User: The target is the bacterial small ribosomal subunit protein bS20: MANHKSSLKRIRANEAKRLRNRYQHKTTRTMVKKLRATHDKVAASDLYKQVASALDKLAKKNIIHKNKAANQKSKLAKLVNKLAA

The starting nanobody is: QVQLQESGGGLVQPGGSLRLSCAASGDSISDYNPGWYRQSPGKQRELVATIFDDGETDHVYSVKGRFTISRENAKNAWYLQMNSLKPEDTGVYYCHAIDARIGESWGQGTQVTVSS

Backbone model:
Amino acid sequence: MANHKSSLKRIRANEAKRLRNRYQHKTTRTMVKKLRATHDKVAASDLYKQVASALDKLAKKNIIHKNKAANQKSKLAKLVNKLAA
Amino acid sequence: QVQLQESGGGLVQPGGSLRLSCAASGDSISDYNPGWYRQSPGKQRELVATIFDDGETDHVYSVKGRFTISRENAKNAWYLQMNSLKPEDTGVYYCHAIDARIGESWGQGTQVTVSS
């Protein structure tokens, strides 16, 4: 028979992790949205570094696939590079 | 960059209520997913509640049904309504947002003490 106290502790830990992961994931999507709305090249370039780091962290935690992170970073980098200096 | 200031903490009896406020300045919170963390003595900070830009909310299981996060974009503020407070809710409560420039912004914290 499984240890009920240990099982409940694991369930609560998983719930806390899911809460933090959802917060990080939705926050990263909000940052991507802000980057796409940023038209000053200097500001966008600085924000891109933060967004790229956030996407990489999501991939490391398996919240998104690494290929999705790479594709999004590539698209956003092209967007930023096309902004007038 | 966004700057955050908490208020509303204090001493309250078990079963009581408090409403925490976080005032933001320097940027609009409409671009952010703000949240509340807390730190009990001897423990790491834990995420308590978040409210997203689409209006969805999350709360940690231990406070579900007792705490409610809300936001008021017109006042550049968000809130944590804490009802049915228990001694285990005692701790320092921090408002939190992801700042686009530096990654994270934290308030200085407000003490909540639930004791007889």
């Amino acid at each position: 028979m499984a240890n009920h106290k240990s099982s409940l502790k694991r369930i609560r830990a998983n719930e806390a992790k899911r809460l933090r992961n959802r917060y990080q994931h939705k926050t990263t999507r909000t940052m991507v949205k802000k980057l796409r709305a940023t038209h000053d090249k200097v500001a966008a370039s600085d924000l891109y570094k933060q967004v790229a780091s956030a996407l990489d962290k999501l991939a490391k935690k398996n919240i998104i696939h690494k290929n999705k992170a790479a594709n999004q970073k590539s698209k956003l980098a092209k967007l930023v590079n096309k902004l007038a200096a | 960059q966004v700057q955050l200031q908490e208020s509303g903490g204090g001493l309250v009896q078990p079963g009581g209520s408090l409403r925490l406020s976080c005032a933001a300045s320097g940027d609009s919170i409409s671009d952010y997913n703000p949240g509340w963390y807390r730190q009990s003595p001897g423990k790491q900070r834990e995420l308590v509640a978040t409210i997203f830009d689409d209006g969805e909310t999350d709360h940690v299981y231990s406070v579900k049904g007792r705490f409610t996060i809300s936001r008021e974009n017109a006042k550049n503020a968000w809130y944590l309504q804490m009802n049915s407070l228990k001694p285990e809710d005692t701790g320092v409560y921090y408002c939190h947002a992801i700042d686009a420039r530096i990654g994270e912004s934290w308030g200085q914290g407000t003490q909540v003490t639930v004791s007889s």

How does it sit?

Reply: It lies along a helical, positively charged face of bS20. Numbered sequentially along each chain, the binder's Tyr37, Leu47, Thr50, Phe52 and His96 surround target Tyr23. Acidic CDR2 residues pair with target Arg22, Lys26 and Lys33, while CDR3 reaches target Met31 and Lys34. All structures and binding effects here are computed, not measured in a laboratory.

User: What happens with Y32S and F52W together?

Reply: Binder Tyr32 grazes target Thr30 and Lys34, and Phe52 rests against target Arg22, Tyr23 and Lys26. The design ranks lower than the start, which remains the baseline. No reliable pose emerges. Tryptophan may crowd the helix, but either replacement could be responsible.

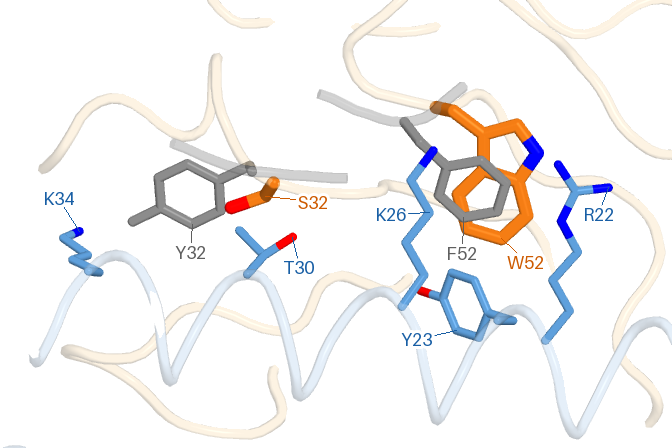
Y32S and F52W near target Arg22, Tyr23, Lys26, Thr30 and Lys34, with old side chains gray, new ones orange and target residues blue. The close-ups each come from a single predicted structure, whose polar contacts are dashed; the discussion ignores those that don't recur across predictions.

User: What about N33M?

Reply: In CDR1, Asn33 hydrogen-bonds to target Tyr23, Thr30 and the backbone of Lys26. Predicted binding is far weaker with methionine, and the placement becomes uncertain. A longer, nonpolar side chain probably cannot reproduce asparagine's short-range hydrogen bonds.

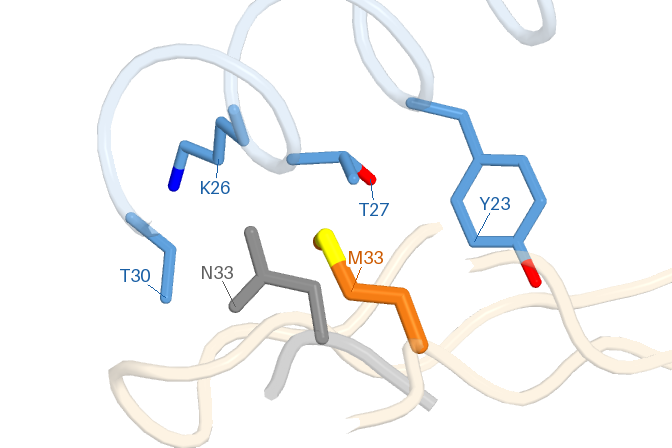
N33M beside target Tyr23, Lys26, Thr27 and Thr30.

User: And R101F, in CDR3?

Reply: Arg101 only brushes target Gln50. This replacement is predicted to impair binding severely, leaving no dependable pose. So light a contact does not explain the drop.

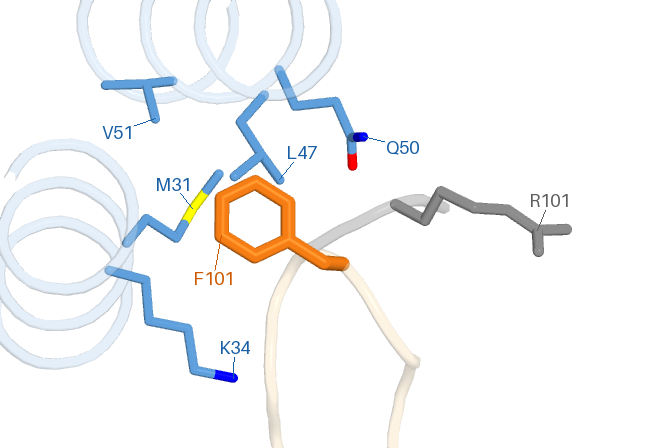
R101F near target Lys34, Leu47 and Gln50.

User: How do G35H and I98N fare together?

Reply: Binder Gly35 just reaches target Tyr23, and Ile98 packs against target Thr27 and Met31. The pair ranks lower, without a settled pose. Histidine may lack room, or asparagine may suit the nonpolar Met31 poorly.

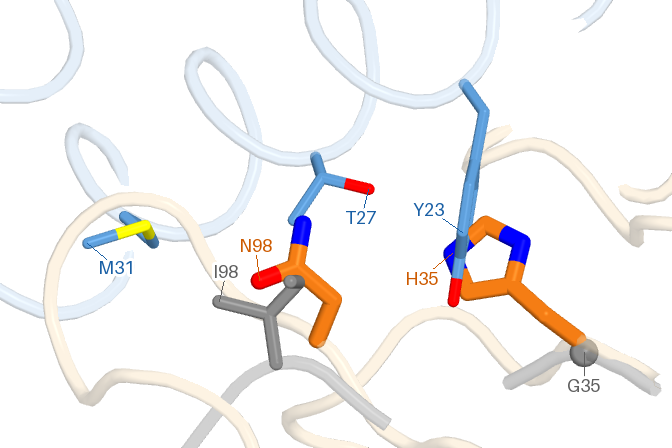
G35H and I98N laid onto the earlier pose, with target Tyr23, Thr27 and Met31.

User: What does Y32L do?

Reply: It replaces the tyrosine that skims target Thr30 and Lys34. Predicted binding is stronger, and this design becomes the baseline. Leu32 makes no lasting target contact, so the benefit may be indirect, perhaps through the shape of CDR1.

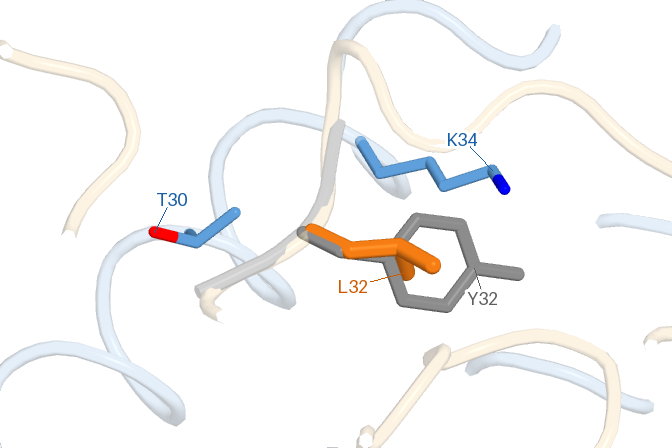
Y32L near target Thr30 and Lys34.

User: What about A100V?

Reply: In the new baseline, binder Ala100 sits against target Met31. The ranking is essentially unchanged, so alanine stays. Valine also reaches target Lys34 and Leu47, suggesting that there is room here but little reward for filling it.

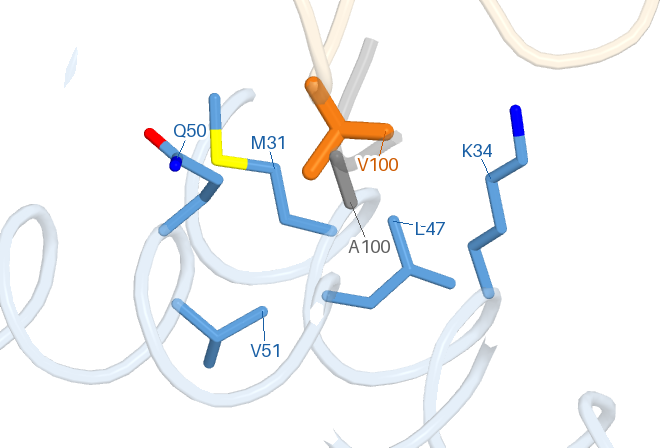
A100V near target Met31, Lys34 and Leu47.

User: What if H96Q is combined with R101Q?

Reply: Binder His96 both packs and hydrogen-bonds with target Tyr23, while Arg101 now lies near the like-charged target Lys34. Together they are predicted to impair binding. Gln96 keeps the hydrogen bond but loses the packing, and Gln101 grazes target Ala43, Leu47 and Gln50. Binder Asn33 also lets go of target Lys26, and Tyr61 of target Arg12. Losing the histidine ring is a plausible cause, though it is not isolated.

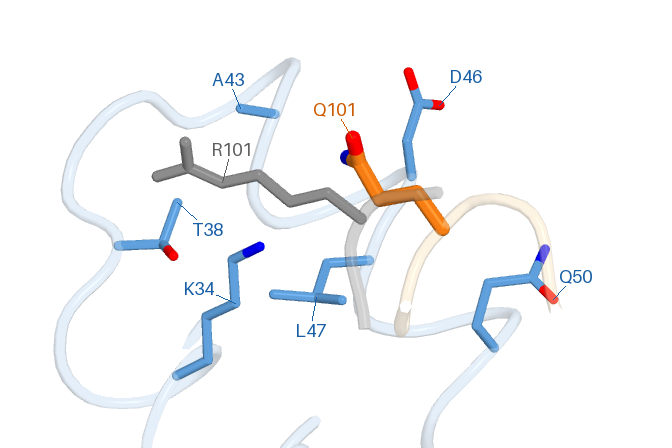
R101Q near target Lys34, Ala43, Leu47 and Gln50.

User: How does A100K compare?

Reply: It replaces the alanine touching target Met31, and the design ranks lower. Although binder Asn33 gains packing against target Thr27, Lys100 gives up the Met31 contact and brings a positive charge near target Lys34. Repulsion probably contributes.

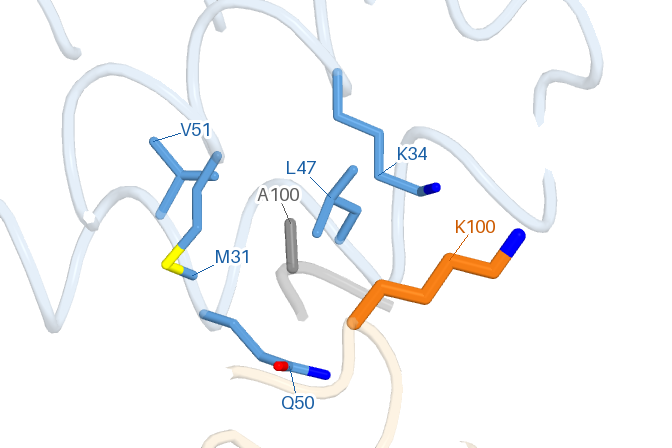
A100K near target Met31 and Lys34.

User: And D31L with L32H?

Reply: Binder Asp31 lightly touches target Thr30 and Lys34, and Leu32 has no stable partner. Predicted binding is much weaker, with no trustworthy pose. Removing an acid near a lysine could hurt, as could losing the favorable leucine.

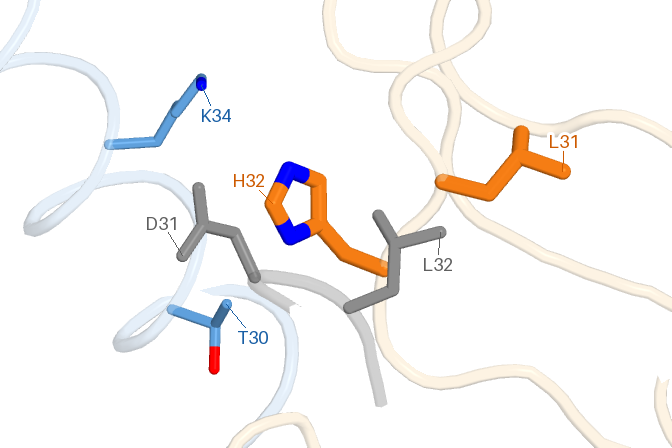
D31L and L32H near target Thr30 and Lys34.

User: What comes of N33P and E56R?

Reply: Binder Asn33 hydrogen-bonds to target Tyr23, Lys26 and Thr30, and Glu56 forms salt bridges with target Arg22 and Lys26. The design ranks far lower and cannot be placed with confidence. Both are suspect: proline cannot donate hydrogen bonds, and arginine would face like charges.

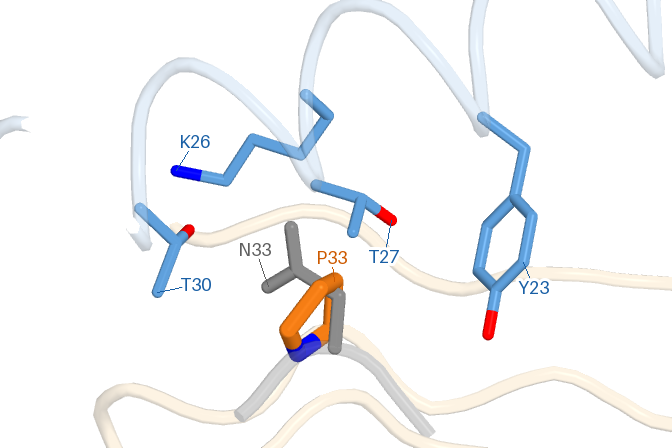
N33P beside target Tyr23, Lys26, Thr27 and Thr30.

User: What about N33D with D53G?

Reply: Besides Asn33, this changes binder Asp53, which hydrogen-bonds to target Thr30 and pairs with Lys33. Predicted binding is weaker. Asp33 keeps the bonds to target Tyr23 and Thr30 but merely packs against Lys26, which Gly53 hardly reaches. Binder Glu56 also loses its salt bridge to Lys26. The thinner polar network likely matters, though neither replacement can be singled out.

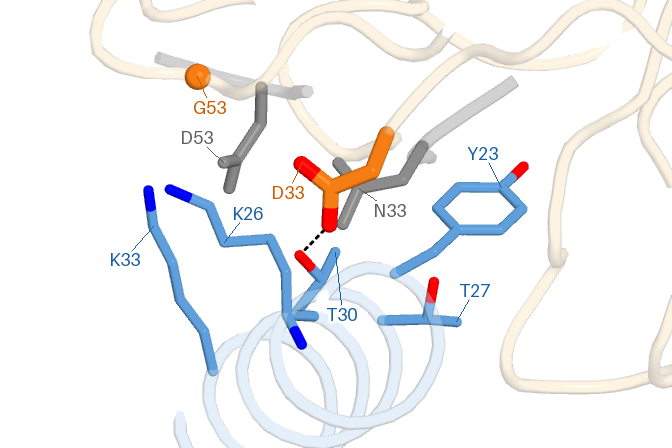
N33D and D53G near target Tyr23, Lys26, Thr30 and Lys33.

User: How about G35D and A100R?

Reply: Binder Gly35 is at the edge of target Tyr23, and Ala100 meets target Met31. The combination is predicted to impair binding greatly, and no clear pose results. Arginine may be repelled as Lys100 seemed to be, and aspartate may not fit where glycine does.

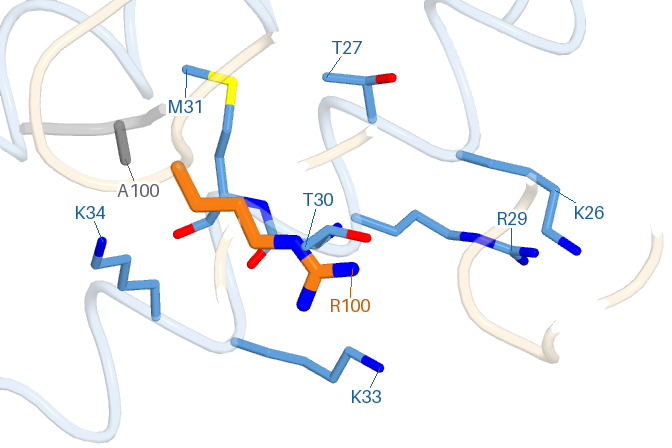
A100R laid onto the earlier pose, with target Thr30, Met31, Lys33 and Lys34.

User: And D53S with D58Y?

Reply: Binder Asp53 engages target Thr30 and Lys33, while Asp58 rests on target Leu19 and forms a salt bridge with Arg22. This design ranks much lower, with its position unresolved. Stripping acids from CDR2 probably weakens its attraction to the basic helix.

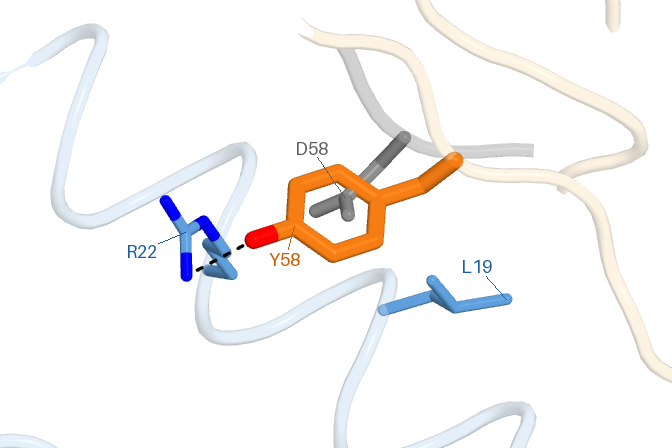
D58Y beside target Leu19 and Arg22.

User: What does R101Y do?

Reply: It removes the binder's positive charge near target Lys34. Predicted binding is about the same, so the baseline keeps arginine. Tyr101 packs against target Lys34 and Leu47 without evident benefit. Phenylalanine fared far worse here, albeit before Y32L, and the contacts do not explain the difference.

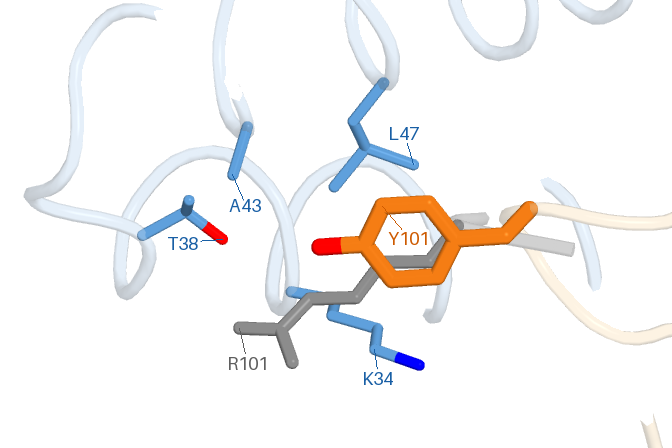
R101Y near target Lys34 and Leu47.

User: What about T50F with F52M?

Reply: Binder Thr50 touches target Tyr23, and Phe52 covers target Arg22, Tyr23 and Lys26. The pair is predicted to improve binding and joins Y32L in the baseline. Phe50 spans target Leu19, Arg22, Tyr23 and Lys26, while Met52 leans on Lys26. Binder Glu56 gains packing on Lys26, and Ile98 on Tyr23. Meanwhile, binder Asn33 and Asp54 lose their bonds to Lys26, and Tyr61 leaves target Arg12. The ring may cover the helix better from position 50, with flexible methionine making room, but neither change is assessed alone.

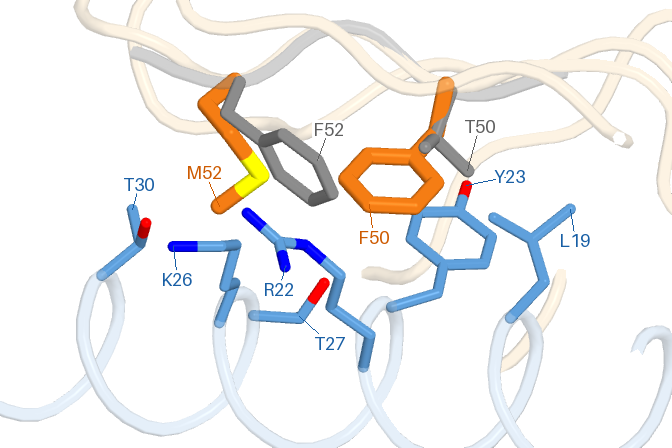
T50F and F52M against target Leu19, Arg22, Tyr23 and Lys26.

User: And P34M with A97M?

Reply: Binder Pro34 and Ala97 each scarcely touch target Tyr23. Predicted binding is far stronger, and both replacements enter the baseline. The methionines hardly touch Tyr23 either, but other contacts shift. The backbones of binder Asp31 and Gly35 now hydrogen-bond to target Lys34 and Tyr23 respectively, and Asp58 gains a salt bridge to target Arg18. Binder Asn33 and Ile98 lose contacts with Tyr23, and Leu47 with target Arg20. One or both methionines may reposition the loops from within the nanobody.

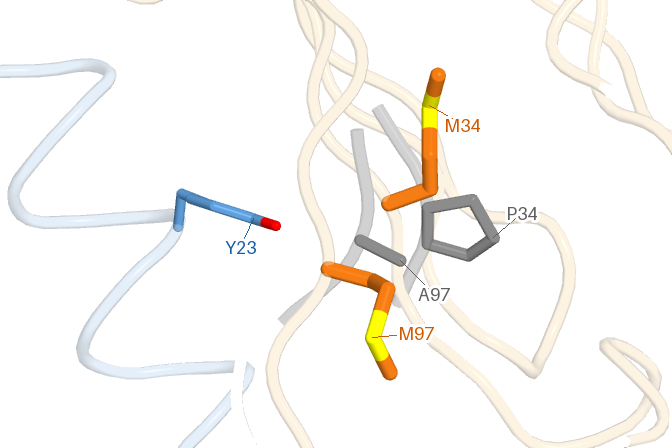
P34M and A97M near target Tyr23.

User: Which design is best overall?

Reply: The one carrying Y32L, P34M, T50F, F52M and A97M ranks far higher than the start and has a confidently predicted interface.

Its sequence is: QVQLQESGGGLVQPGGSLRLSCAASGDSISDLNMGWYRQSPGKQRELVAFIMDDGETDHVYSVKGRFTISRENAKNAWYLQMNSLKPEDTGVYYCHMIDARIGESWGQGTQVTVSS

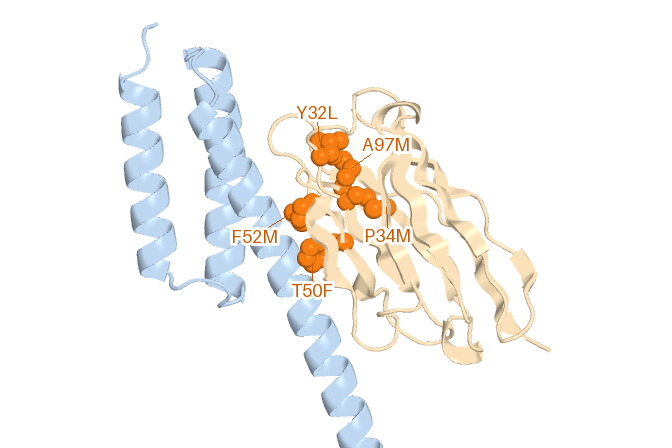
The final complex, with the target pale blue, the binder pale orange and side chains that differ from the start as orange spheres.

User: So what does this target want from a binder?

Reply: The predictions favor nonpolar and aromatic cover around target Leu19 and Tyr23, supplied by binder Leu47, Phe50 and His96, with Met52 against target Lys26. They favor acids facing the basic side chains: binder Glu56 and Asp58 toward target Arg18, Arg22 and Lys26, and Asp31 and Asp99 toward target Lys34.

Binder position 33 suits a small hydrogen-bonding residue for target Thr30, and Gly35 offers its backbone to Tyr23. Target Met31 suits nonpolar partners, with isoleucine at binder position 98 and alanine or valine at 100. Residues with little direct contact matter too, as Leu32 and the pairing of Met34 with Ala97's methionine replacement suggest.

The predictions disfavor methionine at binder position 33, positive charge at 100 and, in the starting design, phenylalanine at 101. Replacing Gly35 or removing the acids at 31, 53, 56 or 58 also looks risky, though that evidence comes only from paired replacements.